Researcher: The surface to be covered is a patch of helices, a short strand and neighbouring loops on a carrier domain-containing protein from Actinomycetes.

The target sequence is: MTAPEAQVDTELRPRVVEAMTEVIARLSERDGPVTEDMDMADELGLSSSLGLELLLEVEERLGVQIDVENMRTDELRTVGQLATFIASHCRPW

The binder is a nanobody, numbered sequentially along its chain, and starts as: EVQLVESGGGLVQPGGSLTLSCAASGFTISDFVLAWYRQAPGKKRELVAYITSSGSPNYMKSVKGRFTISRDNAKNSVYLQMNSLRAEDTAVYYCAAFELGGLLFYWGQGTLVTVSS

A model of the two together, with the target as the first chain:
Amino acid sequence: MTAPEAQVDTELRPRVVEAMTEVIARLSERDGPVTEDMDMADELGLSSSLGLELLLEVEERLGVQIDVENMRTDELRTVGQLATFIASHCRPW
Amino acid sequence: EVQLVESGGGLVQPGGSLTLSCAASGFTISDFVLAWYRQAPGKKRELVAYITSSGSPNYMKSVKGRFTISRDNAKNSVYLQMNSLRAEDTAVYYCAAFELGGLLFYWGQGTLVTVSS
Repeated sequence: MTAPEAQVDTELRPRVVEAMTEVIARLSERDGPVTEDMDMADELGLSSSLGLELLLEVEERLGVQIDVENMRTDELRTVGQLATFIASHCRPW
Repeated sequence: EVQLVESGGGLVQPGGSLTLSCAASGFTISDFVLAWYRQAPGKKRELVAYITSSGSPNYMKSVKGRFTISRDNAKNSVYLQMNSLRAEDTAVYYCAAFELGGLLFYWGQGTLVTVSS
């Protein structure tokens, strides 16, 4: 038996990354690629409003509810870190 | 010390109204998205409404038309006016402040709203 919170859904994670990169590109109005190792604040310049909109749009696109109350800010700086969190801390809508 | 303190909860009859307040201390809310979440017994915490740093409000479908979120940056506070309350609105309501730039997500302690005859 695997613990649910320790397990990243490996089929979901690529879909999360795709959704995140598409939403970030639109919301940030930047030219150029969005990659998993980019820092959302320092490199992508995401504001607090855009960050919340990102989470909500990912939820809607993927039909999932993200467990935001378990988010830890010191662990989630890059696109990839947030994608891993989402793929392990959500459930179908 | 960073704090968000909710107030204004209580017992109200269906169809009634309540105003929730949330006062922030230890930081300035100006650059934050402010939100109200709620958690009913046995359920996960769910988003109710949020208001952007520029003052644009947004609501989840279940409360749109009945609830109004507002912010007062001068008083470092956010409010939730709840009208036409229903039994299913019964929950602990939490104030939250979010800033993705620093990956900050602050929570209040919650205020209980009970809608019951």

Modeller: Every structure and outcome here is a computed prediction, and none is an experimental measurement. Each mutant is built from and compared with the template, the best design so far.

Researcher: The starting binder has no reliable pose, so its contacts are unknown. Could T52->L in CDR2 and L100->Y in CDR3 cost it some grip?

Modeller: No, the predicted grip stays about as before. The larger side chains leave the pose unsettled, and neither is kept.

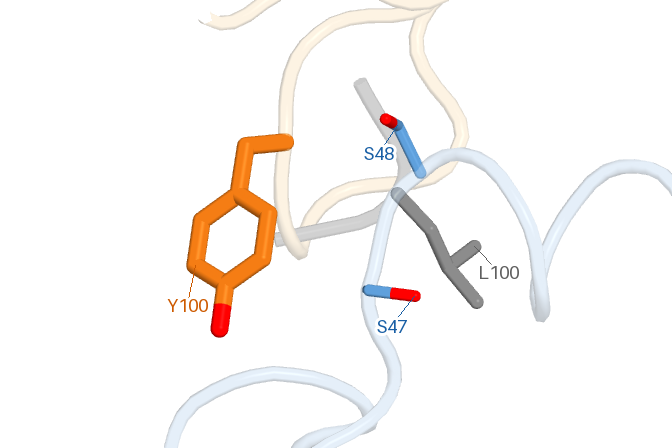
Binder L100->Y near target S47 and S48, with the old binder overlaid on the new pose, the old side chain gray, the new orange and target residues blue. Dashes in these pictures mark polar contacts in a single prediction; the discussion ignores those that don't recur across predictions.

Researcher: What happens to binding with Y50->R in CDR2 and L103->M in CDR3?

Modeller: It likely goes down. A ring gives way to a positive charge and a branched side chain to a flexible one, but no dependable pose shows which matters.

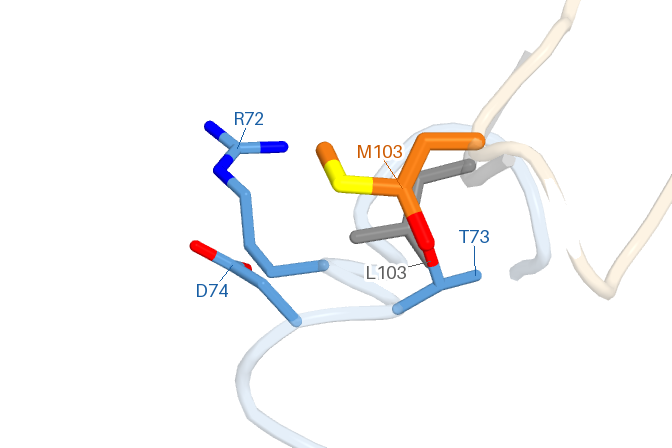
Binder L103->M, overlaid near target R72, T73 and D74.

Researcher: How should the mutant with V33->S in CDR1 and F98->W in CDR3 rank against the template?

Modeller: About level in predicted binding, so the template stays. Binder S33 hydrogen-bonds to target S48 and the backbone of S49, while binder W98 rests against target S48 and L52. These contacts bring no clear advantage.

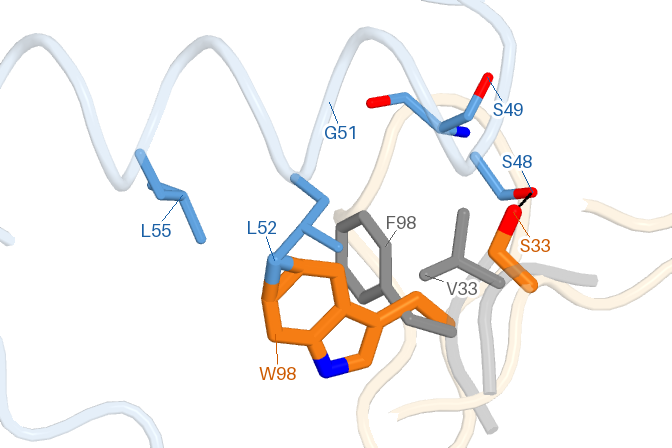
Binder F98->W and V33->S beside target S48, S49, G51, L52 and L55.

Researcher: Judge Y50->R with S53->A, both in CDR2: does binding drop?

Modeller: Yes, it is predicted to drop, with the pose still uncertain. Both mutants carrying R50 lose ground, which casts suspicion on arginine without isolating it.

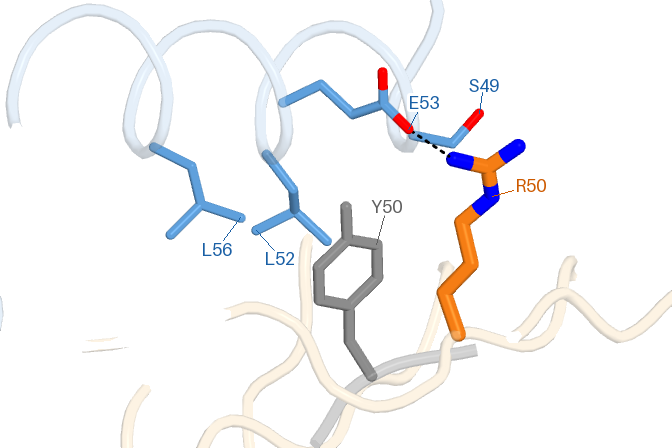
Binder Y50->R beside target S49, L52, E53 and L56.

Researcher: What do F32->L and V33->W in CDR1 do to the strength of the complex?

Modeller: They are predicted to weaken it. Aromatic bulk moves one position along the loop, but no trustworthy contacts explain the loss.

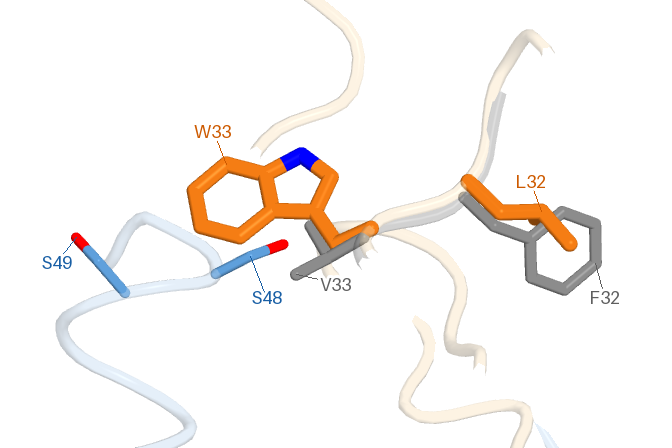
Binder V33->W and F32->L, overlaid near target S48 and S49.

Researcher: Would you expect E99->H, L103->H and F105->T in CDR3 to destabilise the complex?

Modeller: Yes, it is likely destabilised. Making two hydrophobic side chains more polar may remove useful packing surface, though the pose is unresolved.

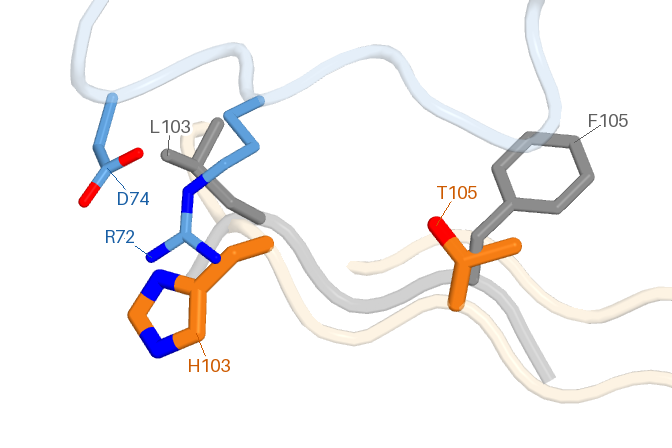
Binder L103->H and F105->T, overlaid near target R72 and D74.

Researcher: Could Y50->F, L103->Y and F105->S cost the binder some grip?

Modeller: Yes, the modelled grip loosens. CDR2 loses a hydroxyl and CDR3 gains two, but without a settled pose no single substitution can be blamed.

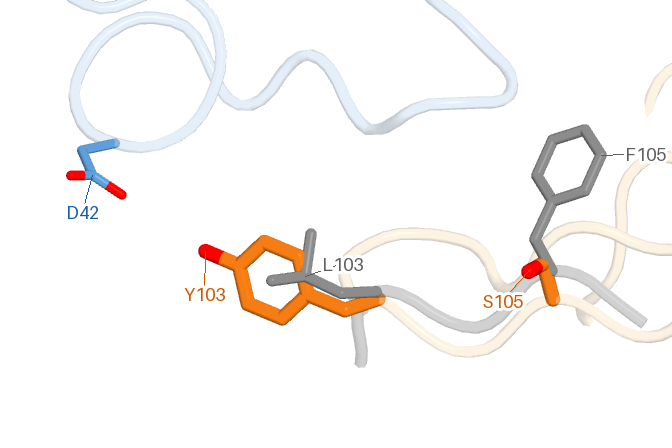
Binder L103->Y and F105->S, overlaid near target D42.

Researcher: What happens to binding with V33->Y, T52->L and E99->N, one in each CDR?

Modeller: It likely goes down. Adding bulk and removing a charge yields no reliable pose, so the cause is unclear. The starting design remains the template.

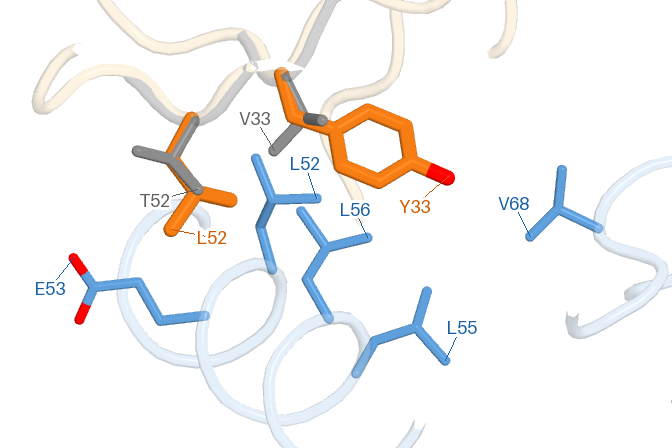
Binder V33->Y and T52->L, overlaid near target L52, E53, L55, L56 and V68.

Researcher: Where should F32->L in CDR1 with G101->L in CDR3 rank?

Modeller: Roughly level with the template in predicted binding, and neither is kept. Binder L32 makes no lasting contact and binder L101 only grazes target R77, probably burying too little to matter.

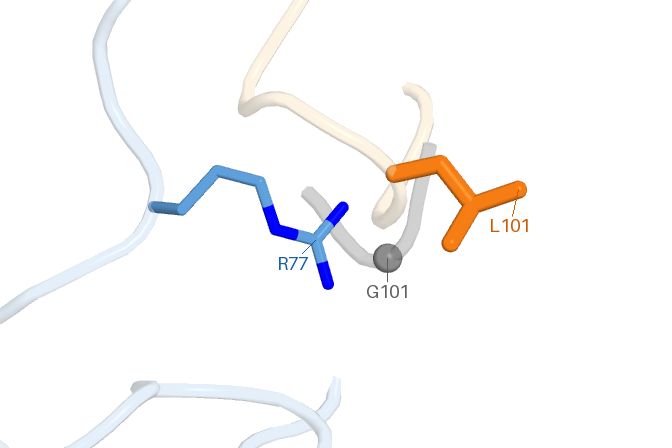
Binder G101->L, overlaid near target R77.

Researcher: Judge G101->I with F105->M, both in CDR3: does binding drop?

Modeller: No, predicted binding climbs, and this mutant becomes the template. Binder I101 brushes target A41, and binder M105 lies against target V68. Replacing glycine with a beta-branched residue may restrain the loop, but the two effects cannot be separated.

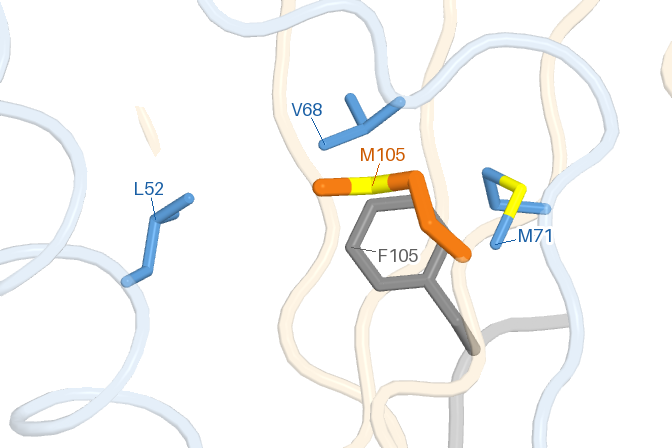
Binder F105->M beside target L52, V68 and M71.

Researcher: Now binder P57 in CDR2 has no consistent contact, binder E99 skims target S48, and binder M105 meets target V68. What do P57->T, E99->R and M105->F do to the strength of the complex?

Modeller: They are predicted to strengthen it, and all three carry forward. Binder T57 still lacks a steady partner and R99 still skims target S48, but the restored F105 nestles against target L52, L55, V68 and M71. Its ring plausibly covers this hydrophobic patch better than methionine, though it is not changed alone.

Elsewhere, binder R45 gains packing with target Q65, and binder L100 trades target G51 for A41. Binder G102 loses a backbone hydrogen bond to target T73, and binder L103 leaves target F85.

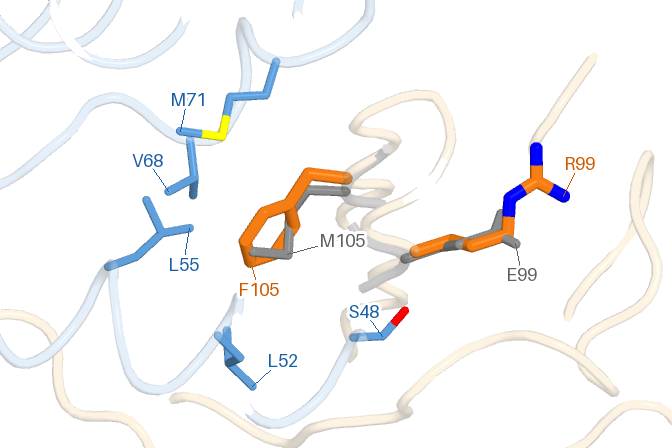
Binder M105->F and E99->R beside target S48, L52, L55, V68 and M71.

Researcher: Binder Y50 lies against target S49, L52 and E53, hydrogen-bonding to E53, while binder F98 covers target S48, G51, L52 and L55. Would you expect Y50->S and F98->Y to destabilise the complex?

Modeller: Yes, it is likely destabilised severely, so the template stays. No dependable pose remains. Serine probably cannot match tyrosine's reach across the helix, and the added hydroxyl at 98 may be costly to bury. Either or both could be responsible.

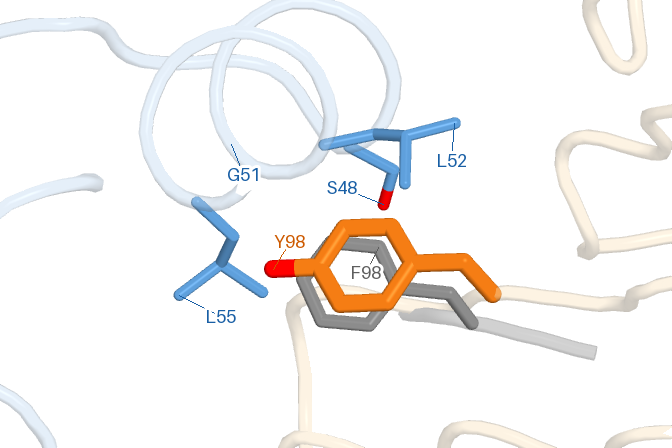
Binder F98->Y beside target S48, G51, L52 and L55.

Researcher: In CDR3, L103 rests on target L76, and binder L104 just reaches target M71. Could L103->F and L104->S cost some grip?

Modeller: No, the predicted grip tightens greatly, making this the template. Binder F103 sits among target M71, T73, L76 and L82, with a backbone-to-backbone hydrogen bond to T73. Binder S104 only brushes target M71 and R72. The ring may fill a hydrophobic hollow while its small neighbour lets the backbone settle, but the credit belongs to the pair.

Binder Y106 also gains target N70, and binder W107 hydrogen-bonds to the backbone of target V68. The gain comes despite binder R99 nearing the likewise positive target R72, binder R45 losing its salt bridge to target E69, and binder L100 and F105 losing packing with target A41 and M71, respectively.

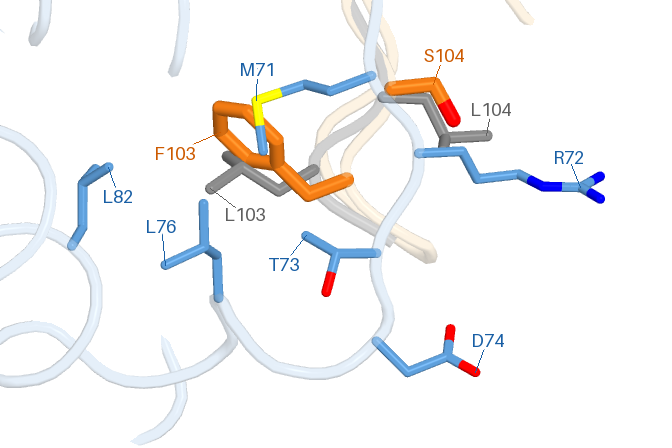
Binder L103->F and L104->S beside target M71, R72, T73, D74, L76 and L82.

Researcher: Binder G102 lightly touches target R72, T73 and D74, as binder S104 does target M71 and R72. What happens to binding with G102->H and S104->Y?

Modeller: It likely goes down, and neither is kept. Binder H102 hydrogen-bonds to target D74 and the T73 backbone, binder Y104 and W107 lean on target R72 and V68 respectively, and the close pairing of positive charges disappears. However, binder F103 loses its packing and backbone bond with target T73, which may outweigh those gains.

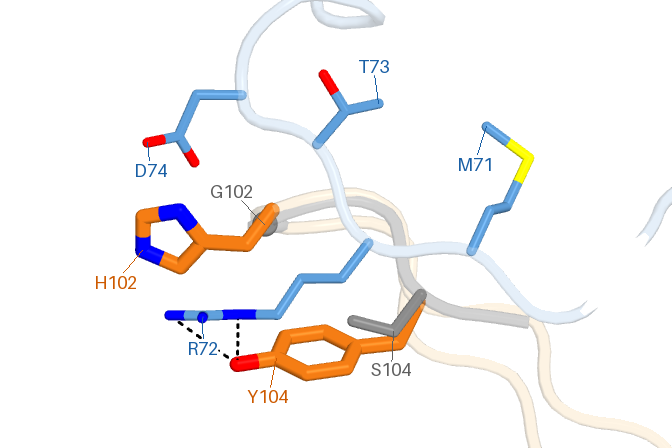
Binder G102->H and S104->Y beside target M71, R72, T73 and D74.

Researcher: Binder R99 sits near target R72. Binder F105 presses against target L52, L55 and V68 and shares a backbone hydrogen bond with M71. How should R99->I with F105->G rank?

Modeller: Far below the template in predicted binding, and the pose becomes uncertain. Losing the ring and loosening the backbone probably cost more than any relief of charge repulsion, although isoleucine could contribute too.

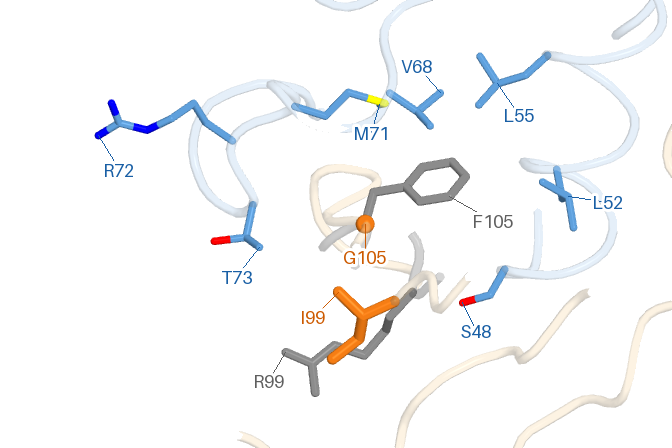
Binder F105->G and R99->I beside target S48, L52, L55, V68, M71, R72 and T73.

Researcher: Binder S53 and S54 in CDR2 have no stable contacts, and binder S104 grazes target M71 and R72. Judge S53->D, S54->G and S104->R: does binding drop?

Modeller: Yes, it is expected to drop. Binder D53 and G54 remain unengaged, binder R104 rests on target T73, and binder K44 gains a salt bridge to target E60. Binder R99 is no longer close to target R72, but binder F103 again loses its backbone bond to target T73, suggesting that bulk at 104 disturbs this pairing.

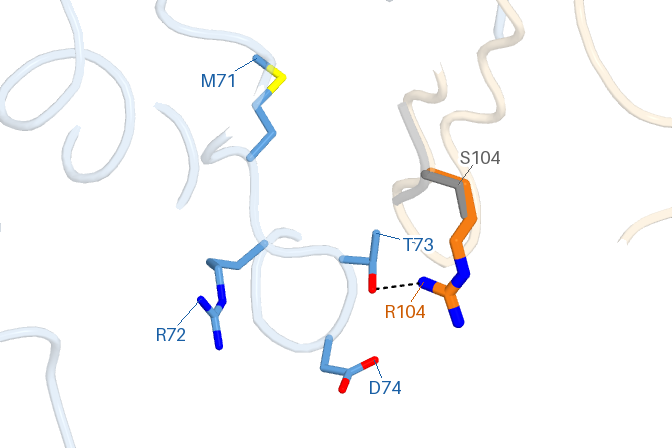
Binder S104->R beside target M71, R72, T73 and D74.

Researcher: Which design is best overall?

Modeller: The template carrying P57->T, E99->R, G101->I, L103->F and L104->S, with F105 restored. It has a confidently modelled interface and is predicted to bind far better than the start.

Its sequence is: EVQLVESGGGLVQPGGSLTLSCAASGFTISDFVLAWYRQAPGKKRELVAYITSSGSTNYMKSVKGRFTISRDNAKNSVYLQMNSLRAEDTAVYYCAAFRLIGFSFYWGQGTLVTVSS

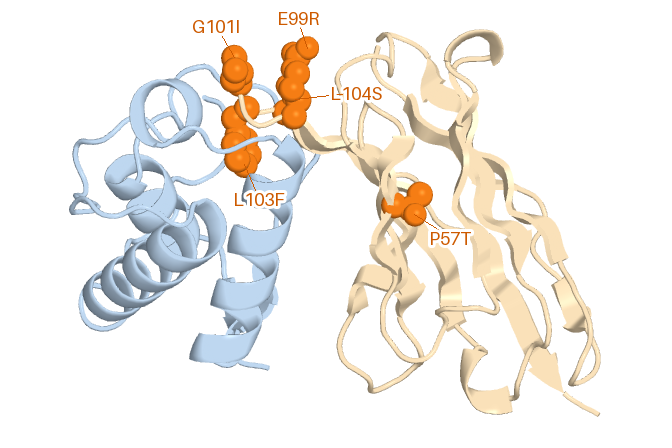
The whole final complex, with the target pale blue, the binder pale orange and side chains that differ from the start as orange spheres.

Researcher: What does this target want from a binder?

Modeller: The predictions favor aromatic rings over its hydrophobic surface: binder F98 and F105 on target L52 and L55, binder F103 against target M71, L76 and L82, and binder Y50 combining packing with a hydrogen bond to target E53. Aliphatic binder L100 and I101 cover target M40, A41 and L46, while framework R45 forms a salt bridge with target E59.

They also favor small residues at binder 102 and 104, with the backbones of binder 103 and 105 paired to target T73 and M71. They argue against stripping the rings from binder 50 or 105, and against gaining side-chain contacts at the expense of that backbone pairing. Because the substitutions always come in groups, each single-position preference remains an inference.